# An antibody Fv against a Niveibacterium surface protein

The starting design is an antibody Fv that meets its target, an RT0821/Lpp0805 family surface protein from Niveibacterium, mainly through heavy-chain CDR-H3 and light-chain CDR-L2.

Target: MQVRRFTYMCALGLVLGAQQAAAFNIQFASEVPSAHFSEADRATHEQMLRTLLATAPDGKRMSWDNPGTRSGGAAVARRTTAQQGKRCRDVQIKTYFRALKADNTMRACQGEDGNWTLAN

Starting design: VH: EVQLVQSGAEVKKPGSSVKVSCKASGGNFSEDIISWVRQAPGQGLEWMGGYDIKKRKANYAQKFQGRVTITADESTSTAYMELSSLRSEDTAVYYCARSLFNPYVPSKNGNRPLHYWGQGTLVTVSS VL: DIQMTQSPSSLSASVGDRVTITCRASQSIDDKVNWYQQKPGKAPKLLIYDADKFFSGVPSRFSGSGSGTDFTLTISSLQPEDFATYYCQQDYSTPYTFGQGTKLEIK

Modelled complex:
């Protein structure tokens, strides 16, 4: 299990068109549930976030769970607007690993390649 | 890793009984629901029943009521399905499946999905 | 008993196609529908539960929708490994019945 500092994945998002896996698990504390996700659970979480941002209407919740690892995530996108010519959305992301929980909201914008990166 | 390993294939005469075992590993067996689902050759899936290990309560499809018994042994993490008064139409692959408990997810109504499945056990009933 | 009727019973599709499979319940079952994939000679695998929730490890090209009586499984861009039989199941009330299955074949 690889746990990396996710707080500055905004900087990795600036690598432009790179894989945006870390952007889906932003947390500013060391007790982030996603830090404990198995490789398979992390992949599921990132896929859910990509699908949510690309296709889900505002207010539609998506979620996944793994009862074997007692891990899961859910997200909802809202306030889809244009910012500087890019489509941007607020995304609320909830995660859990056993009793550890996180609930974070961030703004993401879609680049010309269709990938999503964090914005302020 | 969550796994289920079932006992081997069986050939039975009409009127007899069969008992299929399903050994679980990983997860917490004592909180599971163990379900049995069969599939006749070339046919779809048919739910037979389930056993809530914590509640020690079985539920059976009416079609099998009186012929099927589902039990579990927590000390060996093994579930069993016994089907009696076998007929040729009972020829099928019999699957066990686990529904795990997750206390960190809100649960409303109904049963849980069948999260993990055994490899299946072919039971052939022939005269 | 709650009957689950799938359609179509079979279909042929090409890699890259968008595929839609439907399942109708004989009464309202809220969102209590699960979807399974089964390849020949293998046990079924859970894909989607509670109509639209992903089980871990399931590719995002799979999605589910619906509530009440009408439910849909969608594969957004079919891959070679997706040729299989798909089953819906209700877990609203016992017996937890399955649909009859939809066989998805390569064209």
């Amino acid at each position: 299990m690889q746990v990396r500092r996710f707080t500055y994945m905004c900087a990795l998002g600036l690598v432009l068109g790179a894989q945006q896996a870390a952007a889906f698990n932003i947390q500013f504390a060391s007790e982030v549930p996603s830090a404990h996700f198995s490789e398979a659970d992390r992949a599921t979480h990132e896929q859910m976030l990509r699908t949510l941002l690309a296709t889900a209407p505002d207010g539609k919740r998506m979620s996944w769970d793994n009862p074997g690892t007692r891990s899961g995530g859910a997200a909802v996108a809202r306030r889809t607007t244009a910012q500087q010519g890019k489509r941007c959305r607020d995304v609320q992301i909830k995660t859990y690993f056993r009793a550890l929980k996180a609930d974070n909201t961030m703004r993401a914008c879609q680049g010309e390649d269709g990938n999503w990166t964090l914005a302020n | 890793e969550v796994q289920l390993v079932q006992s081997g294939a069986e050939v039975k005469k009409p009127g007899s009984s069969v008992k299929v075992s399903c050994k679980a590993s990983g997860g917490n067996f004592s909180e599971d629901i163990i379900s049995w689902v069969r599939q006749a050759p070339g046919q779809g899936l048919e739910w037979m029943g389930g056993y809530d290990i914590k509640k020690r309560k079985a539920n059976y499809a009416q079609k099998f009521q009186g012929r099927v018994t589902i039990t579990a042994d927590e000390s060996t993490s093994t579930a069993y399905m016994e089907l009696s008064s076998l007929r040729s139409e009972d020829t099928a692959v019999y699957y066990c499946a686990r529904s795990l408990f997750n206390p960190y997810v809100p649960s409303k109504n109904g049963n849980r999905p069948l999260h993990y499945w055994g490899q299946g056990t072919l039971v052939t009933v022939s005269s | 008993d709650i009957q689950m009727t799938q359609s179509p019973s079979s279909l042929s599709a090409s890699v890259g196609d968008r595929v839609t499979i439907t399942c109708r319940a004989s009464q309202s079952i809220d969102d209590k529908v699960n979807w399974y994939q089964q390849k020949p000679g293998k046990a079924p695998k859970l894909l989607i539960y509670d109509a639209d929730k992903f089980f871990s490890g399931v590719p995002s090209r799979f999605s589910g929708s619906g509530s009440g009586t009408d439910f849909t499984l969608t594969i957004s861009s079919l891959q070679p490994e997706d040729f299989a039989t798909y089953y819906c199941q209700q877990d609203y009330s016992t017996p937890y019945t399955f649909g009859q299955g939809t066989k998805l074949e390569i064209k």

Residues are numbered sequentially along each chain, not by an antibody numbering scheme. All structures and binding effects described here are computed, not measured.

CDR-H3 lies across target P67, R70 and Y96, while heavy-chain E31 forms a salt bridge with R70. CDR-L2 runs along the target strand from M62 to N66. There, light-chain F54 makes backbone hydrogen bonds with S63 and D65, and light-chain S56 reaches D41 and T44 on a neighboring helix. Each variant is built on and compared with the template, the best design up to that point.

## CDR-L2 and the adjoining framework

The first variant combines heavy-chain N102W/Y104D with light-chain S56T. N102 touches target P67 and hydrogen-bonds to Y96, and Y104 rests against target R70, Y96, R98 and A99. S56 hydrogen-bonds to target D41 and T44 beside W64 and N66. The predicted change in binding is a decrease, and the variant cannot be placed reliably on the target. Crowding at 102 or 56, or the loss of the ring at 104, could each be responsible.

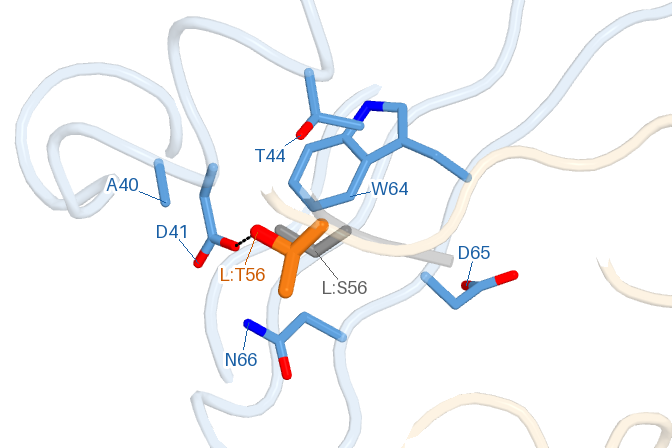
Light-chain S56T near target D41, T44, W64 and N66, with the old side chain in gray, the new one in orange and target residues in blue. Dashes in these pictures mark polar contacts in a single prediction; the description keeps to bonds found in a majority of the models.

Heavy-chain F101Y comes next, with light-chain Y49I/S56R. F101 grazes target R70, Y49 lies against target D65 and hydrogen-bonds to it, and S56 holds the helix. By prediction, this variant probably binds much less strongly. No dependable complex emerges. Arginine may be too long for the space serine occupies, although the other substitutions could contribute.

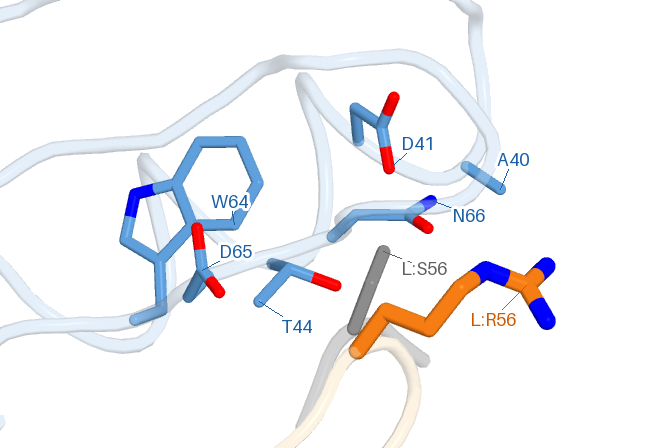
Light-chain S56R beside target D41, T44, W64 and N66.

Light-chain Y49T, made alone, removes the framework tyrosine that hydrogen-bonds to both the side chain and the backbone of target D65. The variant is predicted to outperform the template and replaces it. Threonine makes no lasting target contact, but light-chain K53 now meets target S63 and W64, and heavy-chain N102 meets R70. The smaller residue may let the neighboring loops settle more closely, outweighing the lost hydrogen bonds.

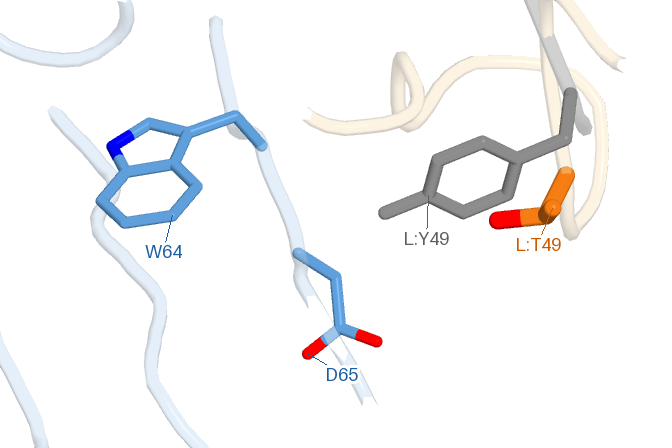
Light-chain Y49T near target W64 and D65.

## The tip of CDR-H3

Heavy-chain Y104L/V105L is then combined with light-chain D91Q. Y104 still covers target R70, Y96, R98 and A99, V105 touches Y96, and D91 has no persistent contact. In the prediction, this change seems to hurt badly. The binder's position becomes uncertain, leaving no contacts from which to judge the individual substitutions.

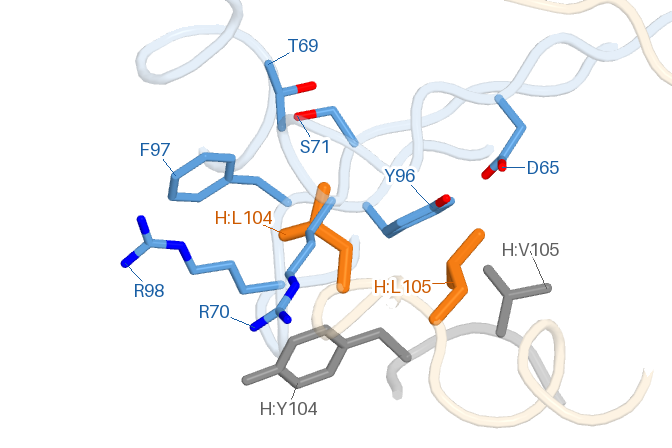
Heavy-chain Y104L/V105L, laid onto the earlier design's pose, near target D65, R70, Y96 and R98.

Heavy-chain Y104L alone tests the same ring against the same target patch. Computed binding falls sharply, again without a well-defined complex. On this template the pose apparently depends on the tyrosine, whose flat face can lie against arginine side chains in a way leucine cannot.

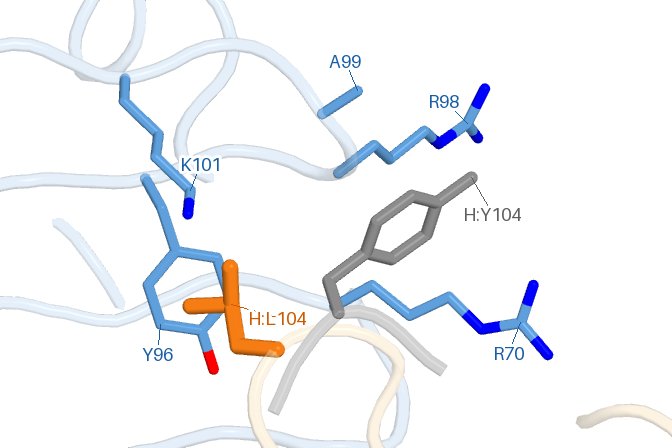
Heavy-chain Y104L, laid onto the earlier design's pose, near target R70, Y96, R98 and A99.

## Around the S63 strand

Heavy-chain V105L is paired with light-chain K53D. V105 touches target Y96, and K53 lies along target S63, W64 and D65. The variant is expected to bind about as strongly as the template, which is kept. L105 stays on Y96, and D53 hydrogen-bonds to the side chain and backbone of S63. The pose shifts: heavy-chain Y104 and Y116 gain hydrogen bonds, while heavy-chain E31 and F101 lose their bonds to R70. These gains and losses may cancel.

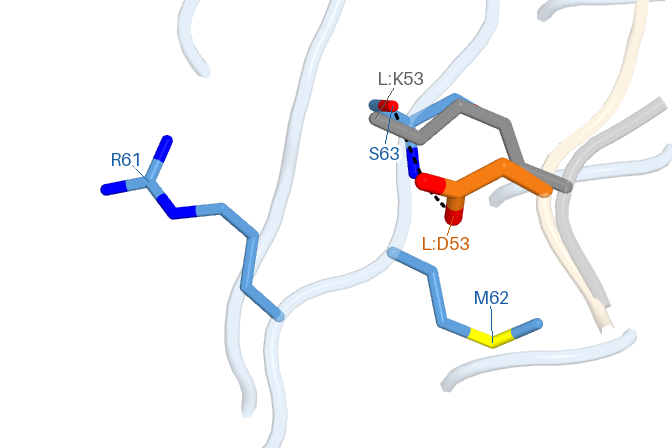
Light-chain K53D near target R61, M62 and S63, with the old binder laid onto the new pose.

Light-chain K53D is tried again, now with heavy-chain L100M/S107D. Alongside K53's strand contacts, L100 touches target P67, and S107 has no regular partner. This set outperforms the template in the prediction and is carried forward. M100 stays on P67, D107 finds no steady contact, and D53 again bonds to S63. Light-chain D52 forms its salt bridge with target K60, and light-chain F54 reaches Q47. Heavy-chain N102 trades its bond to Y96 for one to the backbone of S71. Added negative charge may suit a surface carrying K60 and R61, but no single substitution can be credited.

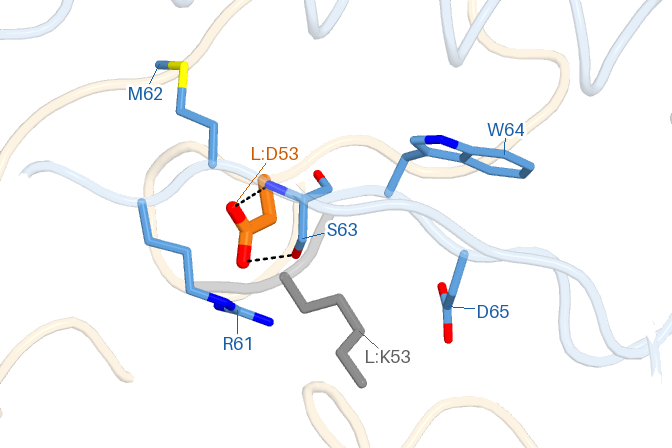
Light-chain K53D beside the target strand from R61 to D65.

Light-chain F54W enlarges a ring that sits among target Q47, M48, T51 and W64, above backbone bonds to S63 and D65. The computed effect seems very damaging, and the model finds no convincing placement. The indole is probably too large for this space between helix and strand, and may pry the paired backbones apart.

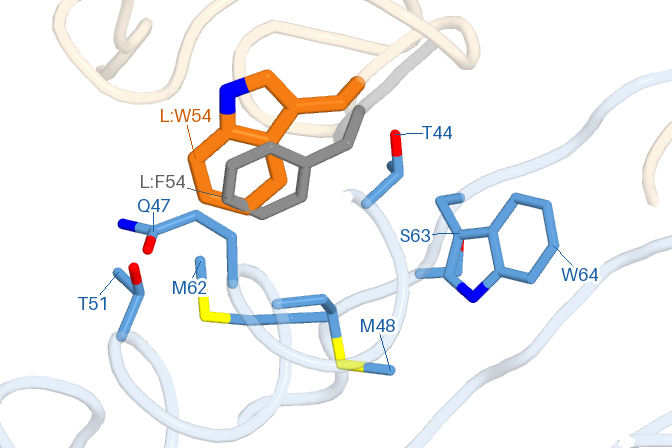
Light-chain F54W among target Q47, M48, T51, M62 and W64.

## Along the P67 loop

Heavy-chain N102W/V105Q accompanies light-chain S56V. N102 touches target P67 and R70 and bonds to the S71 backbone, while V105 only brushes S71, G72 and Y96. S56 bonds to target D41 and, through its backbone, to D65. The prediction is a large decrease in binding, with no reliable pose. Both N102W and S56V replace a small hydrogen-bonding side chain with a more hydrophobic one, and either could be costly.

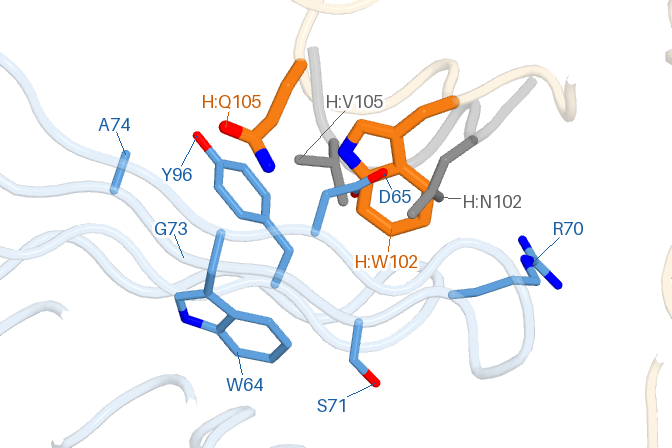
Heavy-chain N102W/V105Q near target D65, R70, S71 and Y96.

Heavy-chain Y104E/H115K replaces the tyrosine against target R70, R98 and A99 and the histidine against P67. The variant probably binds far more weakly, according to a model that leaves its placement unresolved. Glutamate might seem a natural partner for the arginines, but any attraction apparently fails to make up for losing both rings.

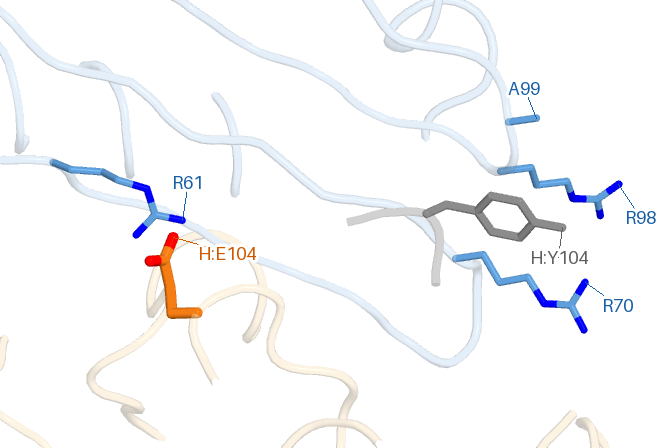
Heavy-chain Y104E, laid onto the earlier design's pose, near target R70, R98 and A99.

Heavy-chain N102D/Y116I alters the asparagine bonded to the target S71 backbone and a tyrosine that skims N66, P67 and G68. It is predicted to underperform the template by a wide margin, and no trustworthy complex results. Aspartate cannot donate a side-chain hydrogen bond as asparagine does, and it brings negative charge near target D65. The loss of Y116 may matter as well.

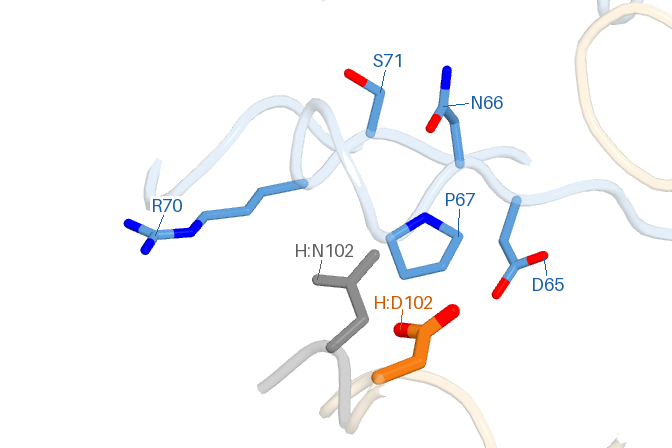
Heavy-chain N102D, laid onto the earlier design's pose, near target D65, P67, R70 and S71.

## The K60 edge and the Y96 strand

Light-chain D52Y replaces the salt-bridge partner of target K60. The change seems to do little to predicted binding and is not kept. Tyrosine lies against K60 and M62, so nonpolar contact plausibly compensates for the lost charge pair.

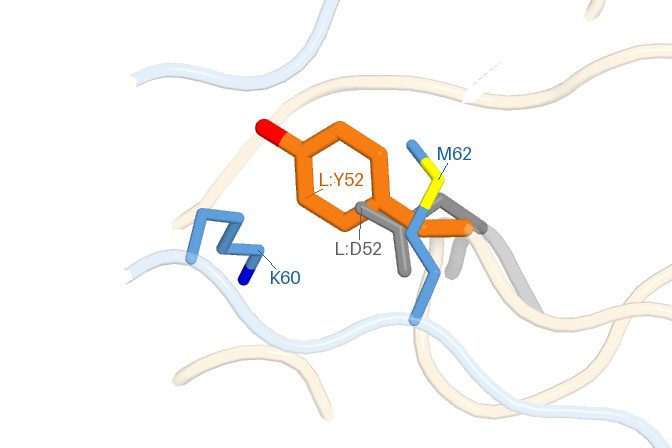
Light-chain D52Y beside target K60 and M62.

Heavy-chain Y104L/V105L returns, this time without light-chain D91Q and on the template carrying heavy-chain M100 and D107 and light-chain D53. Y104 rests on target R70, R98 and A99, and V105 is only loosely near S71, G72 and Y96. Predicted binding increases, and the variant becomes the template.

The loop now sits differently. L104 lies against target G73, K94, T95 and Y96, and L105 reaches R61 and A74. Heavy-chain P103 meets Y96 and makes a backbone hydrogen bond to K101, while heavy-chain N102 gives up P67 and S71. The leucines appear to suit the flat strand surface and the aliphatic stems of its basic residues. Because Y104L was so costly earlier, its value here probably depends on L105, on the changed template, or on both.

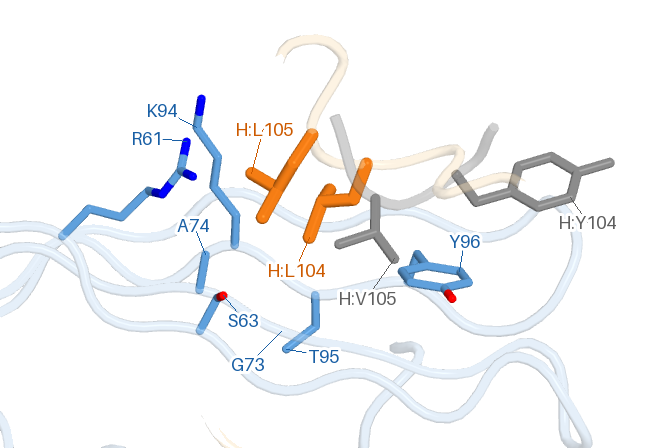
Heavy-chain Y104L/V105L near target R61, G73, A74, K94, T95 and Y96, with the old binder laid onto the new pose.

Heavy-chain L104Y/Y116R restores tyrosine where leucine covers target G73 and K94 to Y96. It also replaces Y116, which now touches target P67 and bonds to the G68 backbone. The variant is expected to bind much less strongly. Y104 moves toward Y96, R98 and K101, and R116 makes only glancing contact with N66 and G68. Heavy-chain P103 loses Y96 and K101, and L105 leaves R61. The new loop arrangement seems to be undone, though either substitution could be the cause.

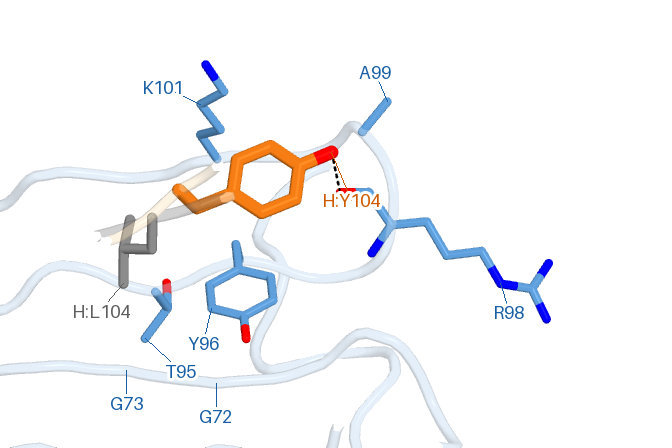
Heavy-chain L104Y near target G73, T95, Y96, R98 and K101.

## The light-chain loops

Light-chain S93D changes a CDR-L3 residue with no sustained target contact. The variant roughly matches the template in predicted binding and is not adopted. Aspartate also finds no partner, presumably because the position is too far from the target.

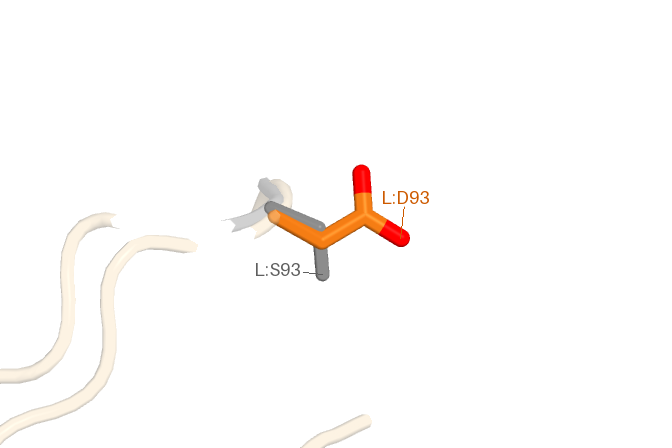
Light-chain S93D, with no target residue close enough to be drawn.

Heavy-chain L105I is combined with light-chain D53E/S56G. L105 touches target R61 and A74, D53 bonds to the side chain and backbone of S63, and S56 bonds to D41 and T44 while resting against W64 and N66. In the model, the change seems to hurt greatly. I105 keeps R61 but loses A74, E53 keeps only the side-chain bond to S63, and G56 retains only its backbone bond to D65. All three positions give up contacts, so the cost may be shared.

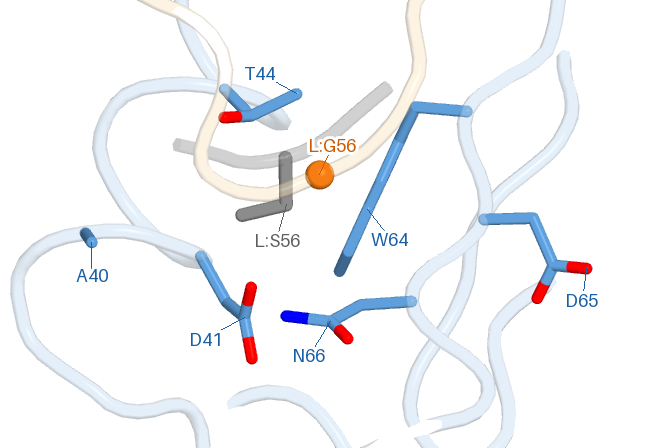
Light-chain S56G near target D41, T44, W64, D65 and N66.

## What the target asks of a binder

The best design overall carries heavy-chain L100M/Y104L/V105L/S107D and light-chain Y49T/K53D. It is predicted to bind far better than the starting design, with a confidently modelled interface.

Final design: VH: EVQLVQSGAEVKKPGSSVKVSCKASGGNFSEDIISWVRQAPGQGLEWMGGYDIKKRKANYAQKFQGRVTITADESTSTAYMELSSLRSEDTAVYYCARSMFNPLLPDKNGNRPLHYWGQGTLVTVSS VL: DIQMTQSPSSLSASVGDRVTITCRASQSIDDKVNWYQQKPGKAPKLLITDADDFFSGVPSRFSGSGSGTDFTLTISSLQPEDFATYYCQQDYSTPYTFGQGTKLEIK

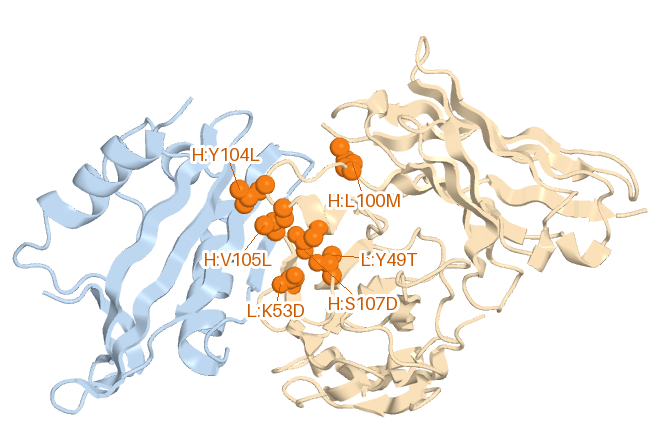
The whole final complex, with the target in pale blue, the binder in pale orange and side chains that differ from the start as orange spheres.

On the light chain, the predictions favor a CDR-L2 that pairs its backbone with target S63 and D65. Position 54 suits phenylalanine, wedged among target Q47, M48, T51, M62 and W64. Position 56 appears to need a small hydroxyl side chain for D41 and T44, although serine was only ever replaced alongside other substitutions. Aspartate at 53 fits target S63, position 52 accepts aspartate or tyrosine beside K60, and framework position 49 does better with threonine than with tyrosine.

On the heavy chain, the predictions favor leucines at 104 and 105, spanning target R61, G73, A74 and K94 to Y96, with P103 against Y96. This preference holds in the final setting, whereas an earlier template needs tyrosine at 104. M100, H115 and Y116 gather around target P67. D107 ends up in a salt bridge with target R61, while K108 bonds to S63 despite lying near that arginine's like charge.

The clearest thing to avoid is tryptophan at light-chain 54. The predictions also disfavor combinations that replace light-chain S56 or heavy-chain N102, H115 or Y116, or that put an acid at heavy-chain 104. Substitutions at the tip of CDR-H3 are best judged together and on the current template, because that loop can change where it sits.